# Changing a minibinder for a bacterial CENP-V/GFA protein, residue by residue

The target is a bacterial CENP-V/GFA domain-containing protein.

Target sequence: MTDTTHQSARMLAGRCLCGAVHYAVTDAFRYAANCHCTDCRRTTGSAFKPFAGIEREQFAVTEGADQLRFYGDDNAHDARCGQCASFLYSVVRDGAYVHVALGSLADEPTIRPSEHIFVGSKAPWFTITDDLPQYWAHVADGPPINR

Starting minibinder: NYKEEAERIIREGRRRLRRSREPLGLSKELYKRIKKRRNRLIKELRKNPKKKNYYKFLIKKLFM

None of these binders has been made or tested, so every structure and outcome here is a prediction.

1. What does Glu5Gly do in the binder's first helix? The variant ranks about level with its parent, the starting design, which stays in place. Glu5 only grazes the target's Thr62, and glycine has no lasting partner. The binder shifts, trading a contact with the target's Glu55 for one with Ala140, but the glutamate itself seems dispensable.

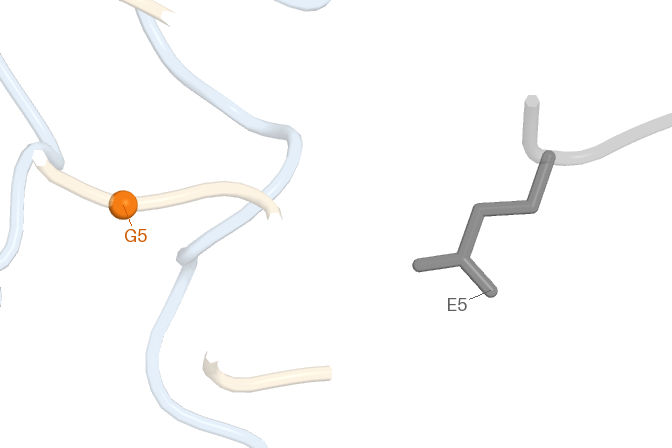
Glu5Gly, with the old binder laid onto the new pose and no target residue near enough to draw; close-ups show old side chains in gray, new ones in orange and target residues in blue. Throughout, dashed lines are the polar contacts of just the one model drawn; the discussion ignores those that don't recur across predictions.

2. What about Met64Gln, at the binder's C-terminus? Predicted binding is essentially unchanged, and the parent stays. Methionine lies against the target's Val92, His99 and Phe118. The more polar glutamine gives up the rings but keeps Val92 and a backbone hydrogen bond to the target's Arg93, which may be enough.

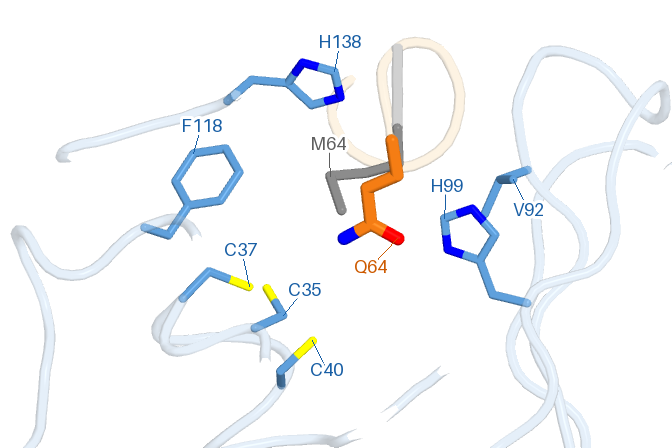
Met64Gln with target residues including Val92, His99 and Phe118.

3. How does Lys60His fare in the third helix? It ranks better and becomes the parent. Lysine rests against the target's Asp39 without forming a salt bridge, whereas histidine sets its ring against Phe118. The pose moves too: binder Pro23 meets the target's Ala140, and binder Leu24 touches His138 and hydrogen-bonds through its backbone to Arg93. Other contacts disappear, including one with the target's Glu55, so the gain may reflect the new seating as a whole.

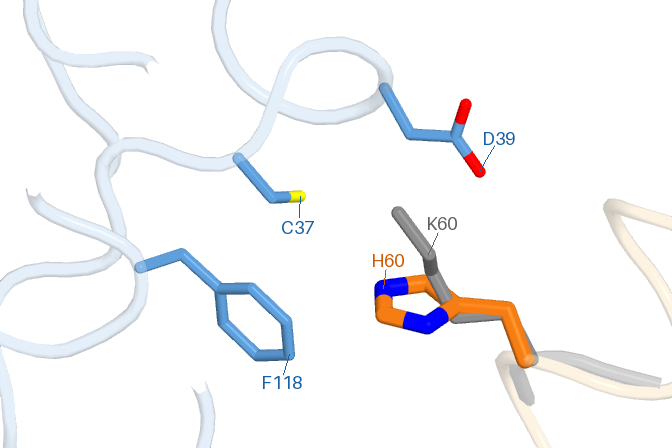
Lys60His with the target's Cys37, Asp39 and Phe118.

4. What follows from Arg16Leu in the first helix? The variant ranks lower and is dropped. Arginine brushes the target's Phe118 and His138, while the shorter leucine makes no steady contact. Although new contacts appear elsewhere, binder Tyr54 loses its hydrogen bond to the backbone of target Gly72. Arginine's reach may help, but such light contacts explain little.

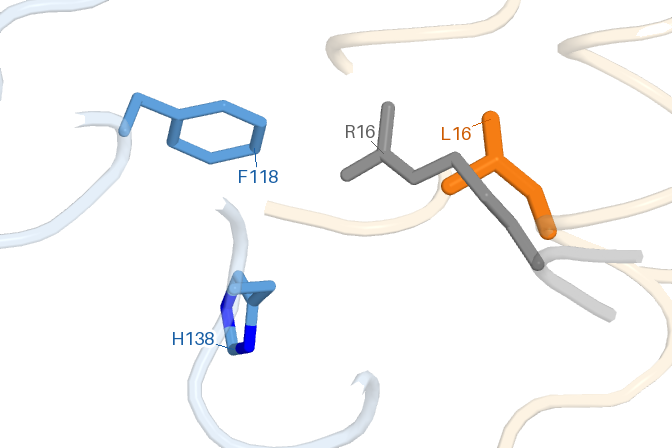
Arg16Leu with the target's Phe118 and His138.

5. Does Gly25Glu, in the loop after the first helix, make a difference? By the model, this variant is less likely to bind, so the parent stands. Neither residue holds onto the target, but the pose shifts. Binder Pro23 leaves the target's Ala140, and Leu24 leaves its Arg93 and His138. Glycine allows backbone angles that other residues resist, and the loop probably needs that freedom.

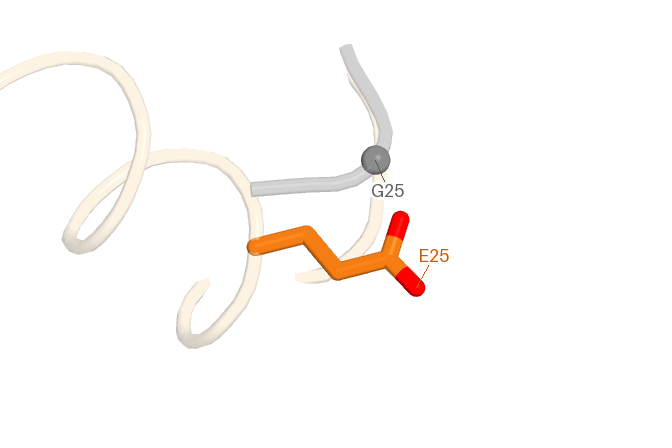
Gly25Glu, with the old binder laid onto the new pose and no target residue close enough to show.

6. What happens when Phe57Tyr adds a hydroxyl in the third helix? The variant ranks far worse and is discarded. Phenylalanine nestles among the target's Tyr71, Gly72, His77 and Asp78. Tyrosine makes hydrogen bonds to Tyr71 and Asp78 but lets go of Gly72 and His77. The binder also moves, pulling its Pro23 and Leu24 away from the target's Ala140, Arg93 and His138. That rearrangement may matter more than the hydroxyl itself.

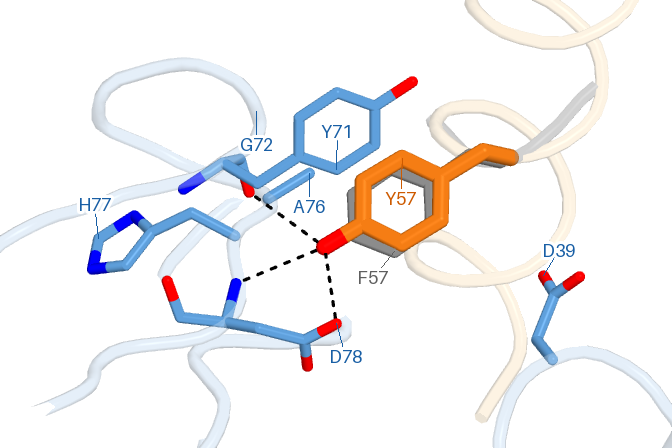
Phe57Tyr with target residues including Tyr71, Gly72, His77 and Asp78.

7. Where does Leu62Met, late in the third helix, leave the design? Predicted binding is weaker, and leucine stays. Both side chains lean on the target's Asp94, and binder His60 even gains a contact with the target's Cys37. The contacts do not account for the decline.

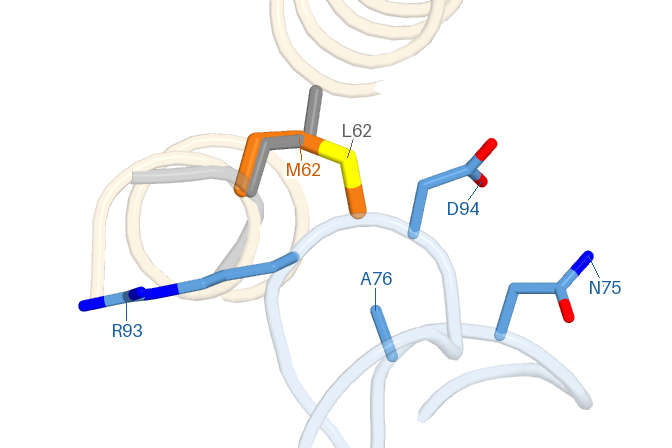
Leu62Met with the target's Asn75, Ala76, Arg93 and Asp94.

8. How does Met64Phe play out at the C-terminus? It ranks much lower and is set aside. Phenylalanine keeps methionine's contacts with the target's Phe118 and His138 and its backbone hydrogen bond to His99. However, it loses the close fit with Val92 and His99, along with the bond to Arg93. Glutamine kept Val92 and Arg93, which suggests that a flexible chain settles here better than a rigid ring.

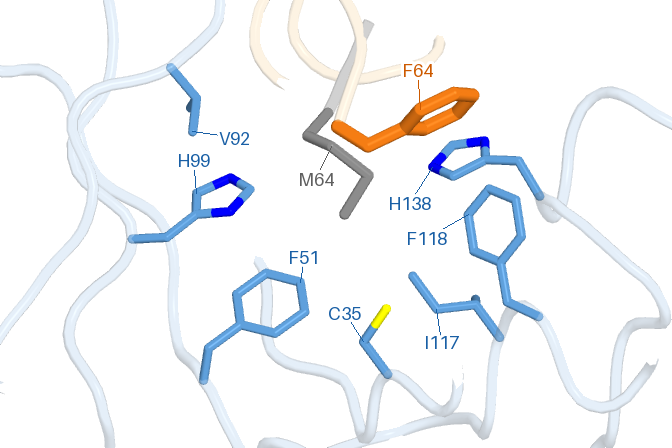
Met64Phe with target residues including Val92, His99, Phe118 and His138.

9. And Pro23Met, at the end of the first helix? This one ranks worse, so proline remains. Methionine touches the target's Ala140 just as proline does, but neighboring Leu24 loses its backbone hydrogen bond to the target's Arg93. Proline's constrained backbone plausibly helps hold this turn in shape.

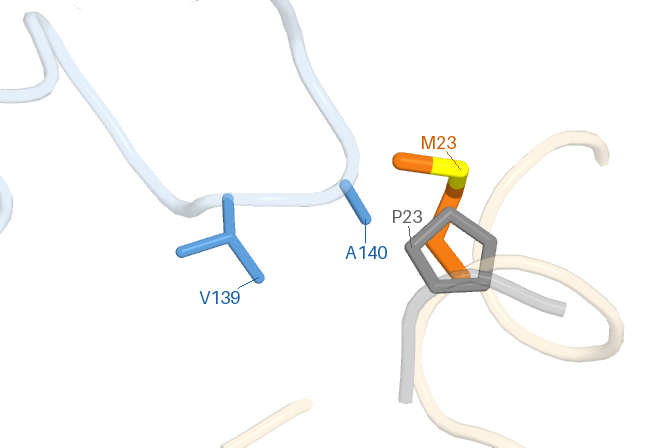
Pro23Met with the target's Val139 and Ala140.

10. What does a positive charge do in Phe57Arg? Predicted binding is far weaker, and the parent is kept. Arginine forms salt bridges with the target's Asp39 and Asp78 and still touches Tyr71, but it abandons Gly72 and His77 as the pose shifts. Pairing charges at a surface means shedding bound water, and here it apparently cannot replace a well-seated ring.

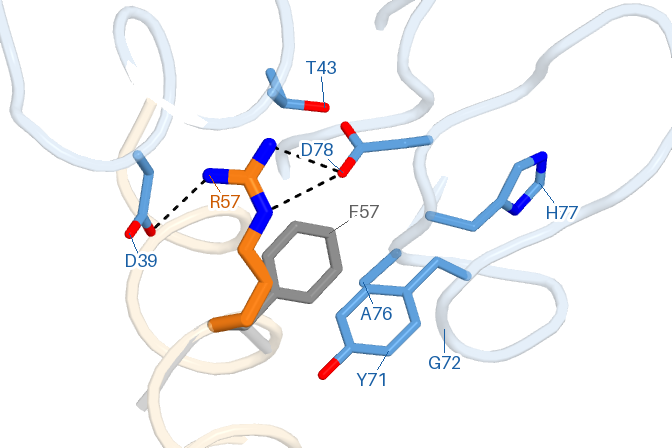
Phe57Arg with target residues including Asp39, Tyr71, His77 and Asp78.

11. How does the larger ring of His60Trp compare? The ranking hardly moves, and histidine stays. Tryptophan leaves the target's Phe118 and only skims Asp39. Binder Arg16 takes over at Phe118, and binder Arg19 pairs with the target's Asp141. These gains may offset lost polar links to the target's Arg93, Asp73 and Gly72.

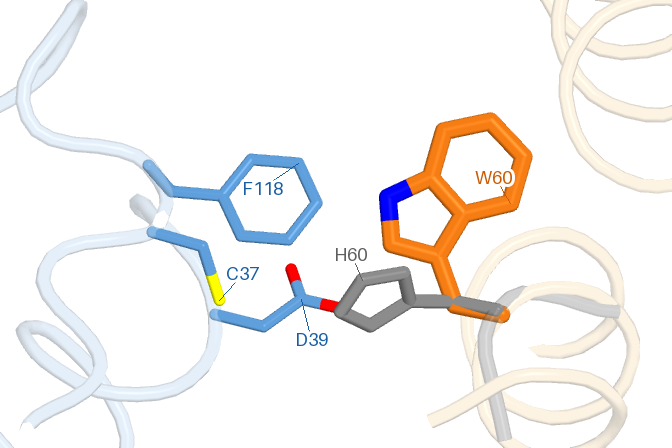
His60Trp with the target's Cys37, Asp39 and Phe118.

12. What comes of Arg38Leu in the second helix? It ranks higher and is the new parent, carrying His60 along. Neither arginine nor leucine has a steady contact with the target, so the interface offers no explanation. Leucine suits helices, and removing a charge from this lysine- and arginine-rich stretch might steady the binder's own fold.

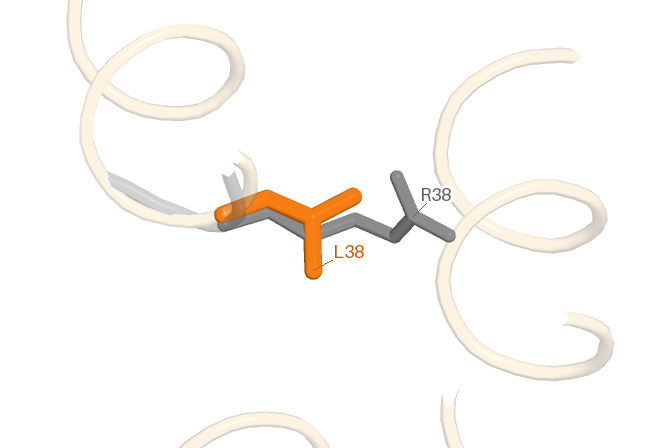
Arg38Leu, with no target residue near enough to draw.

13. What is the effect of Arg33His, also in the second helix? The variant ranks about the same and is not adopted. Arginine forms a salt bridge with the target's Asp94 and a hydrogen bond to its backbone. Histidine, shorter and mostly neutral, scarcely reaches it. This pairing looks attractive but seems to contribute little.

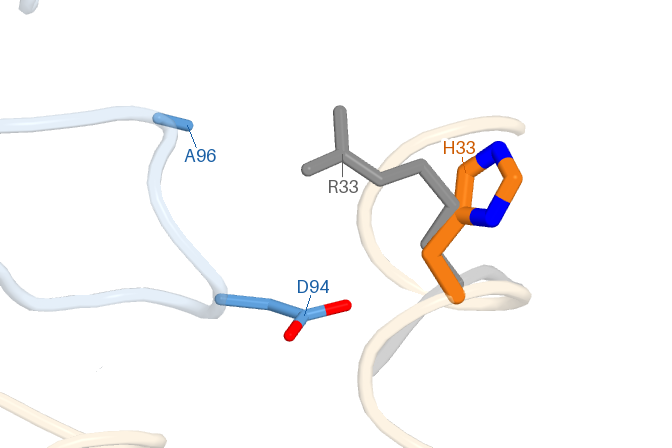
Arg33His with the target's Asp94 and Ala96.

14. What does Phe57Tyr do now that the parent has Leu38? This time it makes no real difference to predicted binding, and phenylalanine stays. Tyrosine again exchanges contacts with the target's Gly72 and His77 for hydrogen bonds to Tyr71 and Asp78. But the pose holds, as do the contacts of binder Pro23 and Leu24. The earlier penalty therefore probably came from the repositioning, though how Leu38 would prevent that is unclear.

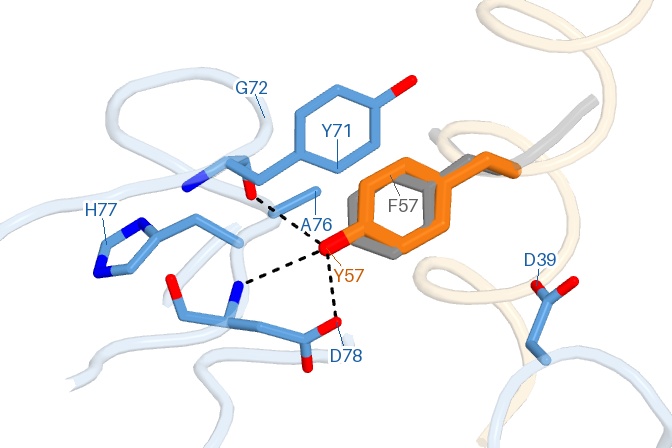
Phe57Tyr on the Leu38 parent, with target residues including Tyr71, Gly72, His77 and Asp78.

15. What if Leu62Glu puts an acid beside the target's Asp94? By the model, the variant is about as likely to bind as the parent, which is retained. Leucine's simple contact becomes a hydrogen bond to the Asp94 backbone, at the price of bringing like charges together. Binder Arg33 and Arg37 gain contacts, while Met64 slips from the target's Val92 and His99. These effects may roughly cancel.

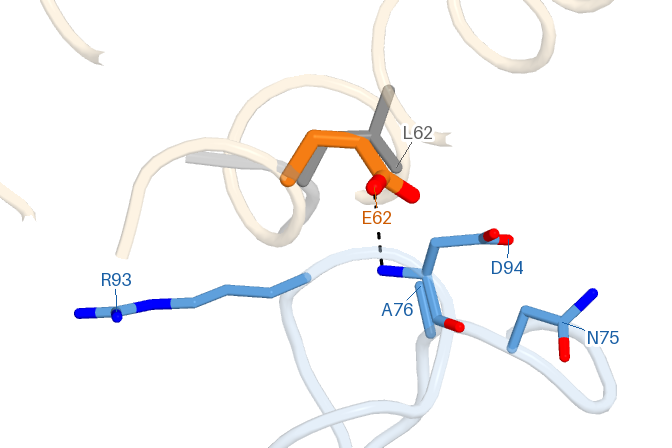
Leu62Glu with the target's Asn75, Ala76, Arg93 and Asp94.

16. How does the longer side chain of Ser20Met fare in the first helix? It ranks alongside the parent and is not carried forward. Serine hardly meets the target's Ala140, while methionine lies against both Ala140 and His138. Covering more of this surface evidently adds little.

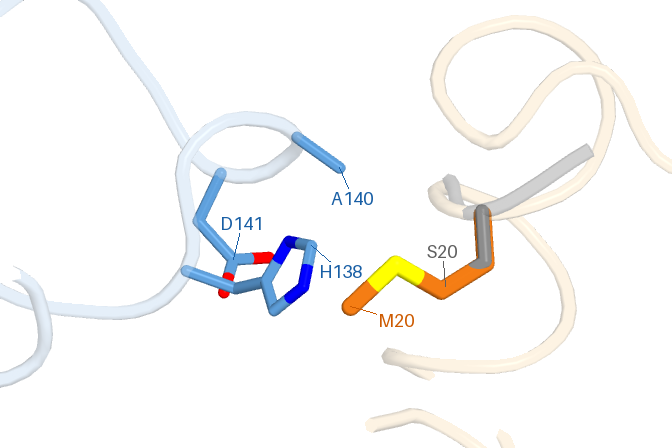
Ser20Met with the target's His138, Ala140 and Asp141.

17. What happens when Arg19Gly removes the neighboring side chain? Predicted binding is much the same, and the parent stays. Arginine lies along the target's Asp141 and hydrogen-bonds to the backbone of Ala140 and Asp141, while glycine is left with a faint touch on Ala140. These bonds may be worth little because water can readily replace them.

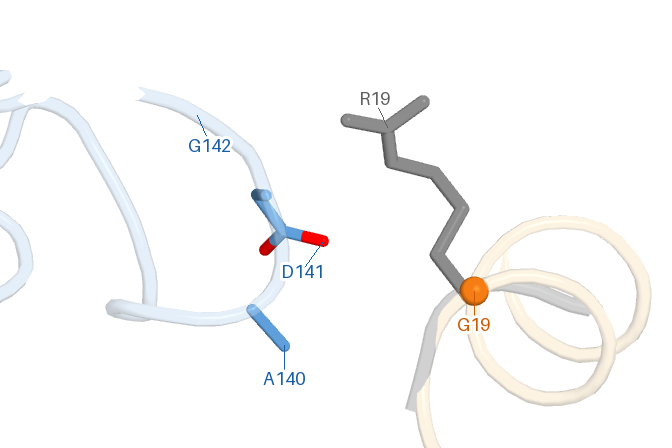
Arg19Gly with the target's Ala140, Asp141 and Gly142.

The best design overall carries Lys60His and Arg38Leu. It ranks far better than the start, and its interface is predicted with confidence.

Final minibinder: NYKEEAERIIREGRRRLRRSREPLGLSKELYKRIKKRLNRLIKELRKNPKKKNYYKFLIHKLFM

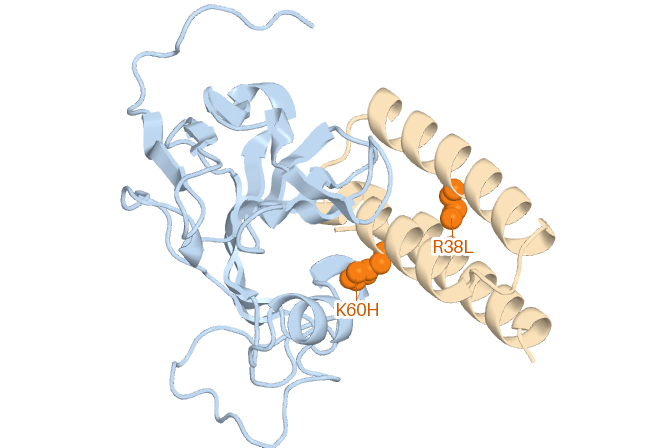
The final complex, with the target in pale blue, the binder in pale orange and the side chains that differ from the start as orange spheres.

So what does this target want? The predictions favor an interface built around the binder's third helix and tail. Position 57 suits an aromatic ring against the target's Tyr71 and Asp78, with phenylalanine more dependable than tyrosine. Position 64 suits a flexible side chain, methionine or glutamine, that touches the target's Val92 and preserves the backbone bond to Arg93. Histidine is favored over lysine at 60, with tryptophan comparable, and leucine or glutamate over methionine at 62. Binder Tyr54, Leu58 and Lys61 also line this site, the lysine pairing with the target's Asp78, though none was varied.

Elsewhere, the predictions favor keeping binder Pro23 and Gly25, which seem to position Leu24 by the target's Arg93 and His138, along with Arg16 and, away from the interface, Leu38. Positions 5, 19, 20 and 33 tolerate the substitutions tried. The clearest things to avoid are arginine at 57, phenylalanine at 64 and changes that unsettle the turn around Leu24.